Side-chain replacements in an antibody against a ketosteroid isomerase family protein

The target is a ketosteroid isomerase family protein from Cyanophyceae: MTIANTEHSRITIEGIDEPTISRYFETLNAGEFGQTAGLFAESGTLIAPFEEGVTGREAIEAYLSEEAKGLIAFPRQGTREVFEDGSLQIVVVGKVQTPLFTVNVEWTFRLTPAGQIESVTVKLLANPRELLNLRQFA

The starting antibody Fv, numbered sequentially along each chain, is: VH: QVQLVQSGAEVKKPGASVKVSCKAFGYTFTDYLIHWVRQAPGQGLEWVGWINPDSGETNYAQKFQGRVTMTRDTSISTAYMELSRLRSDDTAVYYCARMDLRYQALDIWGQGTMVTVSS VL: DIQMTQSPSSVSASVGDRVTIACRASESVQFFFNWYQQRPGKAPQLLIYARYQLQSGVPSRFSGSGSGTDFTLTINSLQPEDFATYYCQQVLQLPVTFGGGTKLEIK

Structure prediction before any mutation:
Amino acid sequence: MTIANTEHSRITIEGIDEPTISRYFETLNAGEFGQTAGLFAESGTLIAPFEEGVTGREAIEAYLSEEAKGLIAFPRQGTREVFEDGSLQIVVVGKVQTPLFTVNVEWTFRLTPAGQIESVTVKLLANPRELLNLRQFA
Amino acid sequence: QVQLVQSGAEVKKPGASVKVSCKAFGYTFTDYLIHWVRQAPGQGLEWVGWINPDSGETNYAQKFQGRVTMTRDTSISTAYMELSRLRSDDTAVYYCARMDLRYQALDIWGQGTMVTVSS
Amino acid sequence: DIQMTQSPSSVSASVGDRVTIACRASESVQFFFNWYQQRPGKAPQLLIYARYQLQSGVPSRFSGSGSGTDFTLTINSLQPEDFATYYCQQVLQLPVTFGGGTKLEIK
Repeated sequence: MTIANTEHSRITIEGIDEPTISRYFETLNAGEFGQTAGLFAESGTLIAPFEEGVTGREAIEAYLSEEAKGLIAFPRQGTREVFEDGSLQIVVVGKVQTPLFTVNVEWTFRLTPAGQIESVTVKLLANPRELLNLRQFA
Repeated sequence: QVQLVQSGAEVKKPGASVKVSCKAFGYTFTDYLIHWVRQAPGQGLEWVGWINPDSGETNYAQKFQGRVTMTRDTSISTAYMELSRLRSDDTAVYYCARMDLRYQALDIWGQGTMVTVSS
Repeated sequence: DIQMTQSPSSVSASVGDRVTIACRASESVQFFFNWYQQRPGKAPQLLIYARYQLQSGVPSRFSGSGSGTDFTLTINSLQPEDFATYYCQQVLQLPVTFGGGTKLEIK
């Protein structure tokens, strides 16, 4: 059932059309962290800024519920690389808005061939030069 | 070396204005926010506001809205805070501090500028 | 506004002691939480950012703990230079707010 789609802002990311990636940001921004965690593989890992990795859907849901509430992600564009086994690496850049200010962010996703999130690493970027490194990969 | 150097102490009468400067050294001035924080004698820290030196965008604490103006001159890497209609309870040390957006923390502070308001 | 309440307002301790300082936020501040040290007559200095991260150059005897609304700064084996006032800060929302401070005095 896809009832949640009628309650979320849709996310379009230039260069990325993988539905798992769009759903990650849509559910995250809606505060539906159980659905966000459900996008991960059973042993999937979230590596948030300043943190060691959080592994497993239950732990990821708990972490996001405590730490990501009120943060709004604005992914803008990304690139993808397909590996021989059918797994994907997707790098997305954009911004995260807090009530205080907006910060540049890079997300590096690894997807299983089945399209589940194996890992995502979230990196805060200080300035536009770090964003320029992403353009070189495109 | 990275540092913020502020203008010297000021003595003002009630009703006057004061403008404190904060010059940045050793880093790219426009890459970091500048916050202003004051401390009355024997008291704690009070946030006044911030300026984004790149865009000029500002945000002020409500109690200072209408009395404070924050500006910058990027050609000399200098931020300014002007406080008008001074009262005796504006007597404080005024600090500028930069914010590293990745860490969301005030990692470099100026030495402070004492502003004394007395009749 | 998010109120930041520090306790105790002052504490007396000896060199070599372990000291804890508490800070409570009136609502969750997530990881948008910092600690500053201010020695007498000096500007504040960043000590800990993002709840647990030691600023470069800060000795490992300092540590941060807690989450949500309740945070603790711990100083293991106090040194003479640690006698100062400590402030917590939230940066989740405007206005940015600090705790009232905890003065650490020599016993």

All structures and outcomes here are computed predictions, and none has been measured in an experiment.

The first mutant is light-chain F31D, in CDR-L1, where the original phenylalanine rests against the target's Phe50. Its predicted affinity is far lower than that of the starting design, which remains the incumbent. No reliable binding pose emerges. A plausible reason is that aspartate gives up a nonpolar contact and brings negative charge close to the target's Glu51 and Glu67.

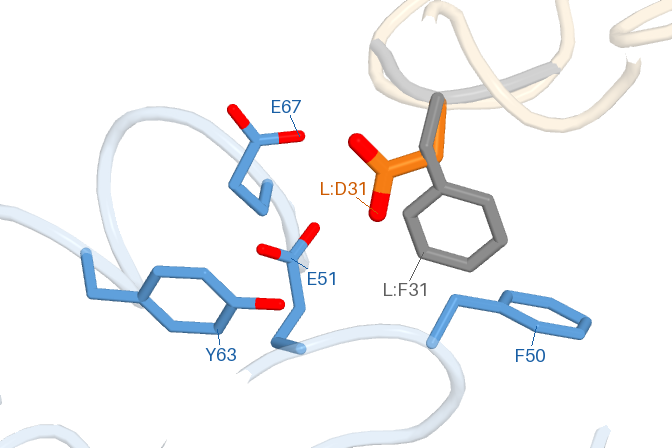
Light-chain F31D is laid onto the starting pose, with the old side chain gray, the new one orange and target Phe50, Glu51, Tyr63 and Glu67 blue. Here and below, any dashes link polar atoms that lie close in one sampled model; the text follows the consensus of the predictions, so the two can differ.

Light-chain R51K/Q93I changes Arg51 in CDR-L2, which forms salt bridges with target Glu51 and Glu67, and Gln93 in CDR-L3, which grazes target Pro99. The computed affinity trails the incumbent's, and the mutant cannot be placed on the target with confidence. Lysine keeps the charge but may span the glutamates less well than arginine's broad guanidinium group, though either replacement could be responsible.

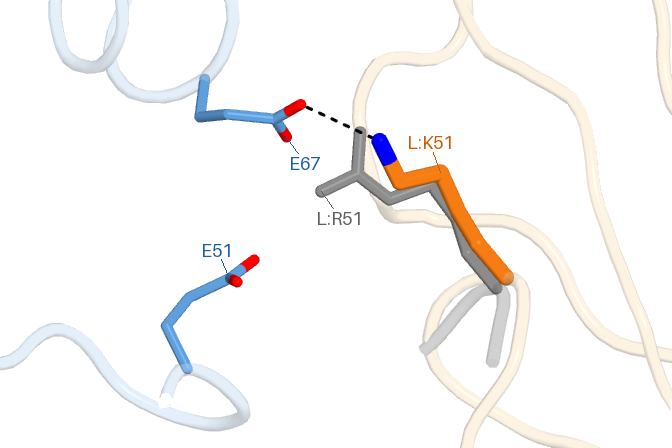
Light-chain R51K is shown beside target Glu51 and Glu67.

Heavy-chain L101V/light-chain F31I shrinks both the CDR-H3 leucine lying against target Phe101 and the CDR-L1 ring lying against target Phe50. The pair greatly improves predicted binding and becomes the incumbent. The valine touches target Phe101 and Val103, while the isoleucine only brushes target Glu51 and Glu67. Elsewhere, heavy-chain Gln104 gains a hydrogen bond to target Thr98, and light-chain Phe32 reaches target Pro99. Smaller side chains may let the loops settle more comfortably, but neither replacement can take the credit alone.

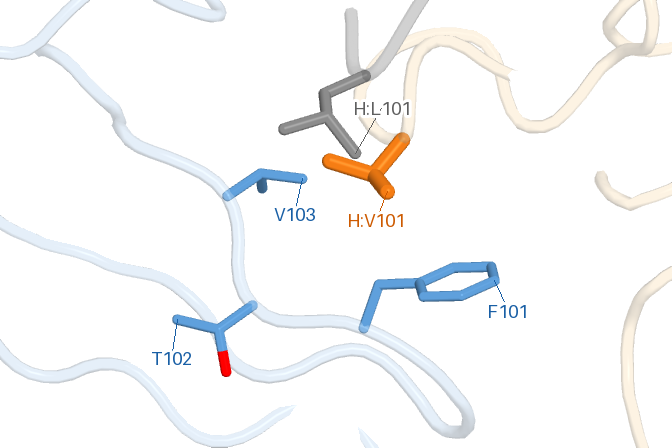
Heavy-chain L101V is shown with target Phe101, Thr102 and Val103.

Heavy-chain V101L/Q104L works within CDR-H3, where Val101 contacts target Phe101 and Val103, and the antibody's Gln104 leans on the same ring while hydrogen-bonding to target Thr98. Modelled binding goes up, and both replacements are carried forward. The restored leucine keeps the valine's partners, and heavy-chain Leu104 trades the hydrogen bond for contact with target Leu124. Light-chain Phe32 shifts from target Pro99 to Leu71, light-chain Gln93 closes onto that proline, and heavy-chain Tyr103 leaves target Phe50. Better filling of a hydrophobic patch is a likely explanation, although the two replacements are not separated.

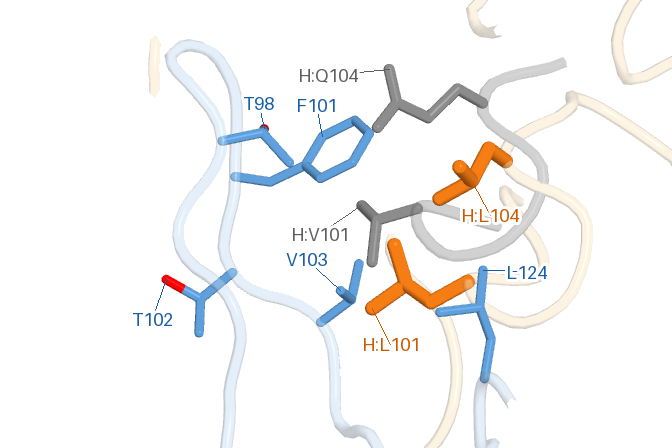
Heavy-chain V101L/Q104L is shown among target Thr98, Phe101, Val103 and Leu124.

Light-chain I31R replaces an isoleucine whose backbone now hydrogen-bonds to target Glu67. This mutant's predicted affinity is lower than the incumbent's. Arginine keeps that bond, adds a salt bridge with target Glu51, and lies against target Pro49 while bonding to its backbone. Across the interface, however, heavy-chain Trp50, Leu101 and Leu104 lose their respective contacts with target Leu100, Phe101 and Leu124. The new polar interactions may draw the antibody away from its hydrophobic footing, at a cost that other new contacts do not repay.

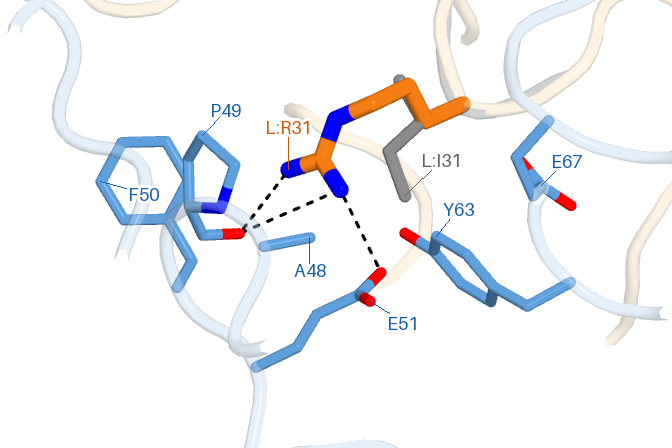
Light-chain I31R is shown near target Pro49, Phe50, Glu51 and Glu67.

Heavy-chain L101V/light-chain F32Y alters the leucine on target Phe101 and Val103, along with the CDR-L1 phenylalanine on target Leu71 and Thr98. The expected affinity falls far short of the incumbent's, and no trustworthy pose results. Since valine was tolerated earlier, suspicion falls on tyrosine's hydroxyl, which may be crowded or buried without a partner. That remains uncertain, because the valine now shares its loop with heavy-chain Leu104.

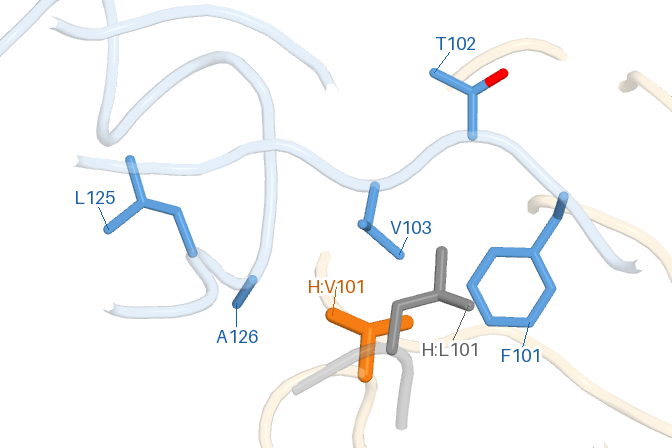
Heavy-chain L101V is shown with target Phe101, Val103, Leu125 and Ala126.

Light-chain Y49R replaces a framework tyrosine that sits against target Phe50. It is predicted to impair binding severely. Arginine finds no stable contact with the target, and although light-chain Ile31 picks up the target's Phe50, the heavy chain loses packing around target Leu100, Phe101 and Val103. The tyrosine ring probably provides a firm surface that a flexible, charged side chain cannot.

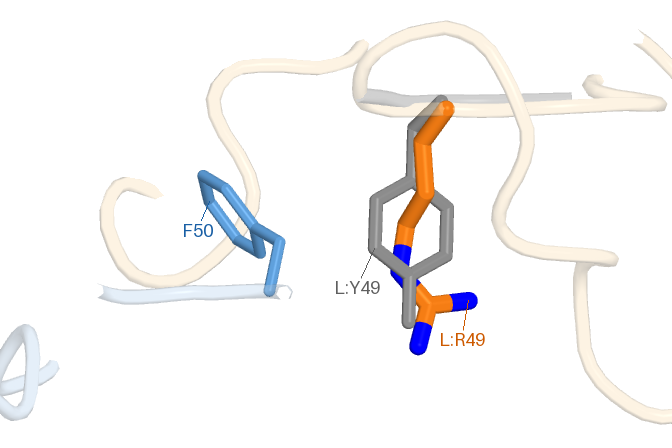
Light-chain Y49R is shown next to target Phe50.

Heavy-chain L101D puts a carboxylate where leucine meets target Phe101 and Val103. Computed binding goes down sharply. Aspartate retains only the contact with Val103, and heavy-chain Trp50 comes away from target Leu100 and Phe101. Leucine and valine have both served in incumbents here, so the likely problem is the cost of stripping water from a charge in nonpolar surroundings.

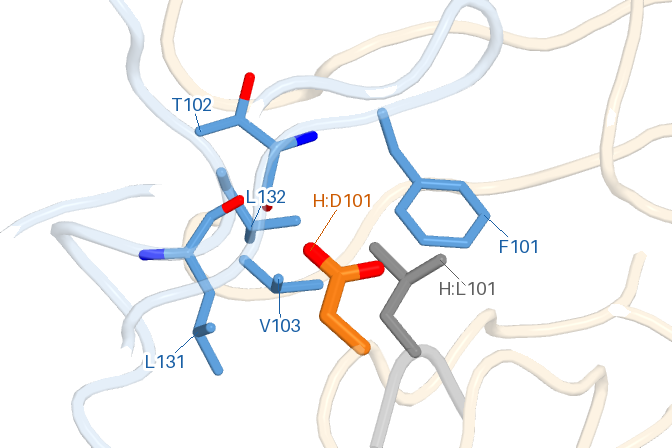
Heavy-chain L101D is shown with target Phe101, Val103, Leu131 and Leu132.

Heavy-chain L104V shortens the CDR-H3 side chain that spans target Phe101 and Leu124. Against the incumbent, predicted affinity is much lower. Valine still touches the ring but misses the target's leucine, and heavy-chain Leu33 and Trp50 also lose their packing. Hydrophobic character alone seems insufficient at this position, where leucine's extra reach appears to matter.

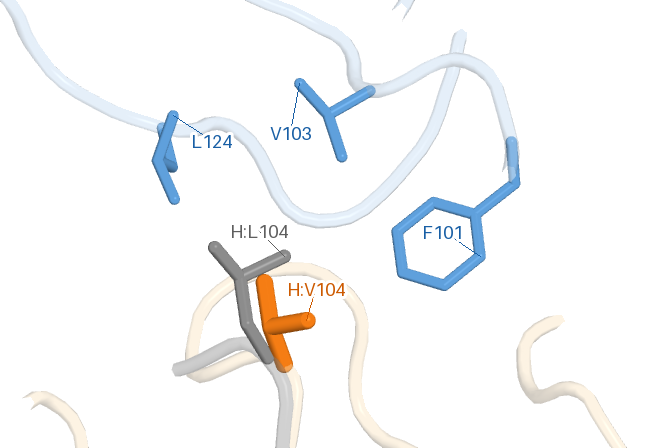
Heavy-chain L104V is shown beside target Phe101, Val103 and Leu124.

Light-chain L94P changes a CDR-L3 leucine that contacts target Leu100. Its modelled affinity exceeds the incumbent's, so this mutant takes over. Proline fits against both Pro99 and Leu100 of the target. Heavy-chain Trp47 now meets that leucine too, heavy-chain Trp50 hydrogen-bonds to its backbone, and light-chain Ile31 reaches target Phe50. The compact, rigid proline may let the target's loop sit deeper between the antibody chains.

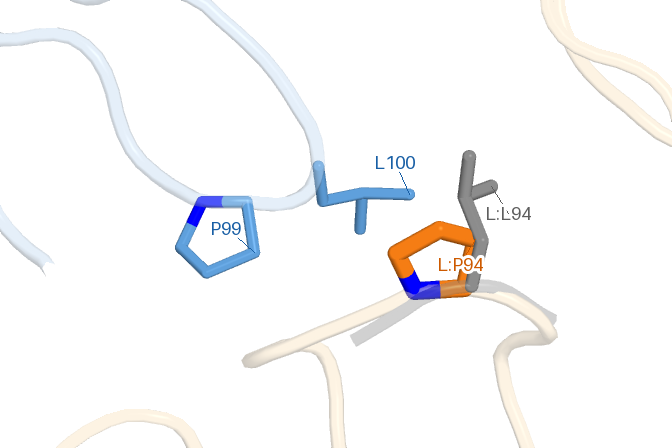
Light-chain L94P is shown with target Pro99 and Leu100.

Heavy-chain L33R/W50L replaces the CDR-H1 leucine on target Phe101 and the CDR-H2 tryptophan that covers target Leu100 and Phe101. The pair weakens predicted binding and is set aside. Arginine only skims target Phe101 and Thr102. The new leucine still touches target Leu100 but lacks the indole NH that bonded to its backbone, and heavy-chain Asp31 also lets go of target Asn127. Both replacements plausibly loosen the enclosure around the target's loop.

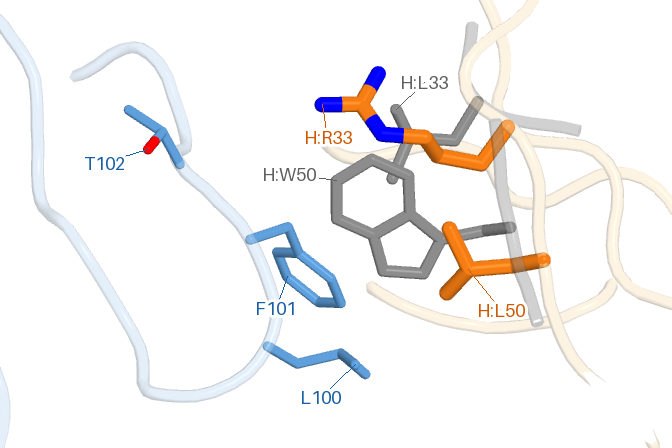
Heavy-chain L33R/W50L is shown around target Leu100, Phe101 and Thr102.

Heavy-chain N59D/light-chain Q30R changes a CDR-H2 asparagine at the fringe of target Leu100 and a CDR-L1 glutamine that lies along target Glu67 and bonds to its backbone. Expected binding stays about level, and the incumbent stands. Arginine keeps the glutamine's contacts and adds a hydrogen bond to the backbone of target Lys69. Meanwhile, light-chain Ile31 and Arg51 lose their polar links to target Glu67, and light-chain Phe32 leaves target Leu71, so gains and losses may cancel.

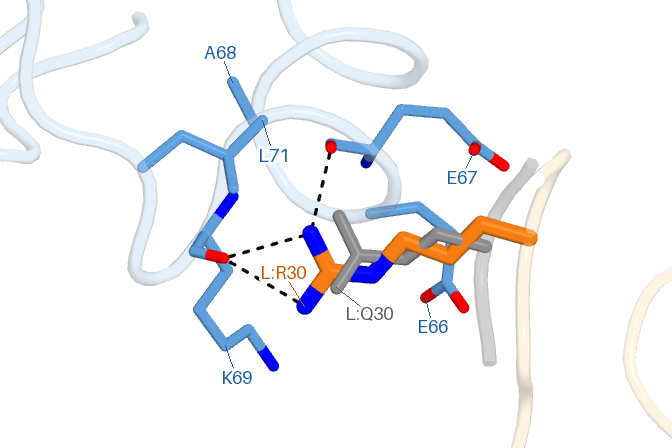
Light-chain Q30R is shown beside target Glu66, Glu67, Ala68, Lys69 and Leu71.

Light-chain Q30E/Q53N alters the same glutamine at target Glu67, plus a CDR-L2 glutamine resting on target Phe50. This mutant's computed affinity is far below the incumbent's. Glutamate stays against target Glu67 but cannot donate the backbone hydrogen bond, and light-chain Ile31 loses its bond there too. The shorter asparagine hardly reaches target Phe50. Charge repulsion and lost packing could both contribute.

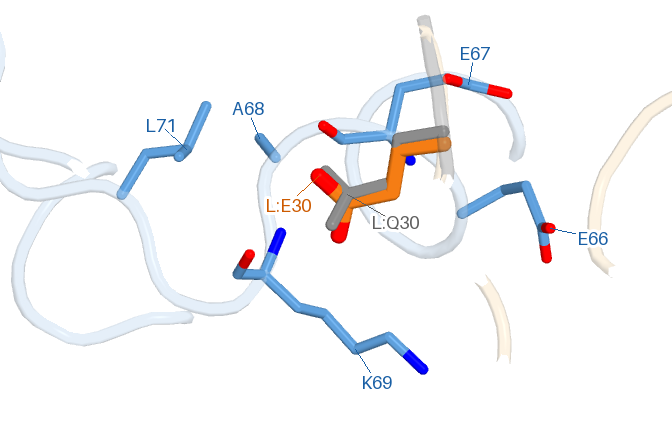
Light-chain Q30E is shown beside target Glu66, Glu67, Ala68, Lys69 and Leu71.

Light-chain V91L enlarges a CDR-L3 valine that makes only glancing contact with target Leu100 and Phe101. Its predicted affinity roughly equals the incumbent's, so valine stays. The leucine and light-chain Phe32 now press on target Phe101, among other gains, but heavy-chain Leu33 loses that ring and heavy-chain Leu101 loses target Val103. The extra bulk seems to redistribute packing without improving it.

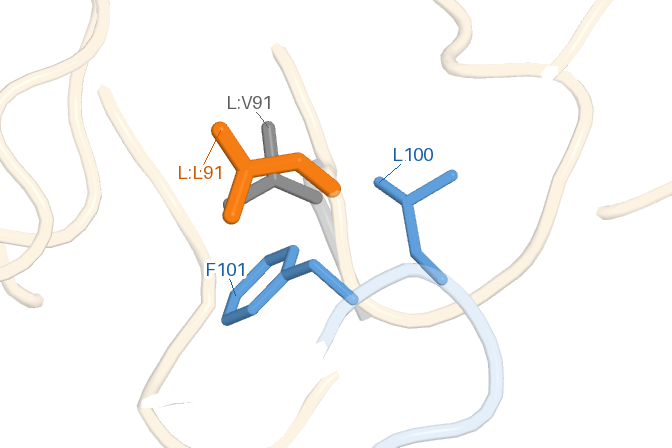
Light-chain V91L is shown with target Leu100 and Phe101.

Heavy-chain R102W/light-chain P94G replaces the CDR-H3 arginine lying over target Leu125 and Ala126, and the proline against target Pro99 and Leu100. The combination impairs modelled binding. Tryptophan spreads across the target from Lys123 to Ala126, whereas glycine keeps only a faint contact with target Leu100. Losing proline's shape and rigidity may outweigh the broader contact, though the tryptophan's own effect is unknown.

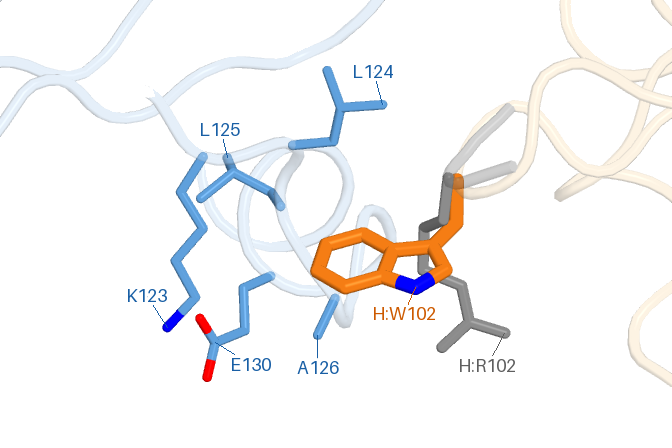
Heavy-chain R102W is shown with target Lys123, Leu124, Leu125, Ala126 and Glu130.

Light-chain V91I/Q93S changes the valine at the edge of target Leu100 and Phe101, and the glutamine against target Pro99. Predicted binding essentially stays put, and the incumbent is kept. Isoleucine remains as marginal as valine, and serine still touches the target's proline. Packing on target Phe101 again shifts from heavy-chain Leu33 to light-chain Phe32, suggesting that this part of CDR-L3 can absorb modest changes.

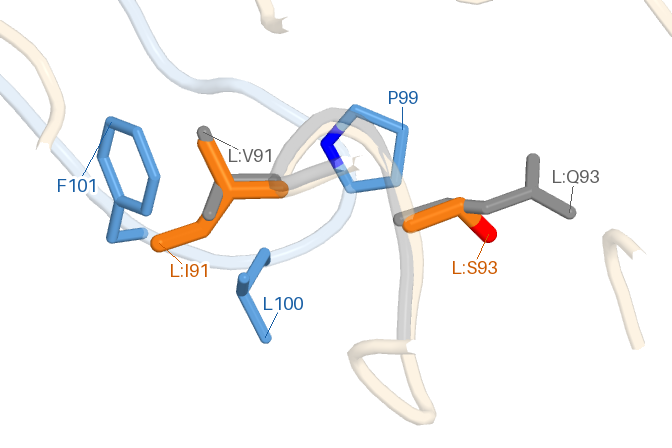
Light-chain V91I/Q93S is shown near target Pro99, Leu100 and Phe101.

The best design overall carries heavy-chain Q104L and light-chain F31I/L94P, with heavy-chain position 101 back at leucine. It has a confidently modelled interface and is predicted to bind far better than the start: VH: QVQLVQSGAEVKKPGASVKVSCKAFGYTFTDYLIHWVRQAPGQGLEWVGWINPDSGETNYAQKFQGRVTMTRDTSISTAYMELSRLRSDDTAVYYCARMDLRYLALDIWGQGTMVTVSS VL: DIQMTQSPSSVSASVGDRVTIACRASESVQIFFNWYQQRPGKAPQLLIYARYQLQSGVPSRFSGSGSGTDFTLTINSLQPEDFATYYCQQVLQPPVTFGGGTKLEIK

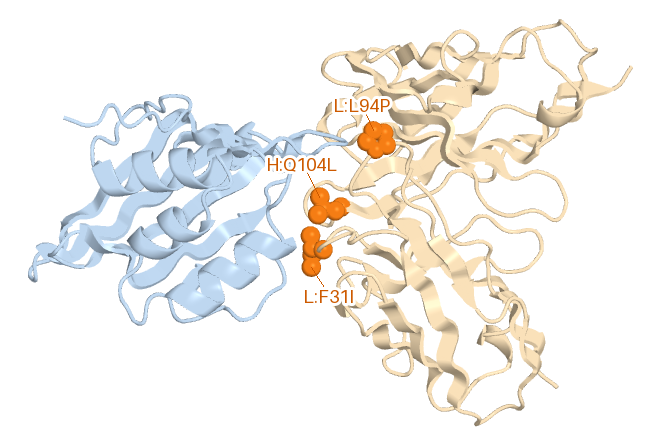
The whole final complex is shown with the target pale blue, the antibody pale orange and the side chains that differ from the start as orange spheres.

The predictions favor a close, nonpolar enclosure around the target's Pro99, Leu100 and Phe101, extending to its Val103 and Leu124. That means a hydrophobic residue at heavy-chain 101, leucine's reach at heavy-chain 104 and proline at light-chain 94. Heavy-chain Leu33 and Trp50 and light-chain Phe32 also look worth keeping, although that evidence comes from paired replacements. Light-chain 91 and 93 allow some latitude.

Around the target's Phe50, Glu51 and Glu67, the favored light chain offers an aromatic Tyr49, a modest nonpolar Ile31, a salt-bridging Arg51, a glutamine at 53 and a hydrogen-bond donor at 30, the last three again inferred from pairs. The predictions argue against acidic side chains near those glutamates, charges on the hydrophobic surfaces, and extra polar contacts bought at the expense of packing around the target's Leu100 and Phe101.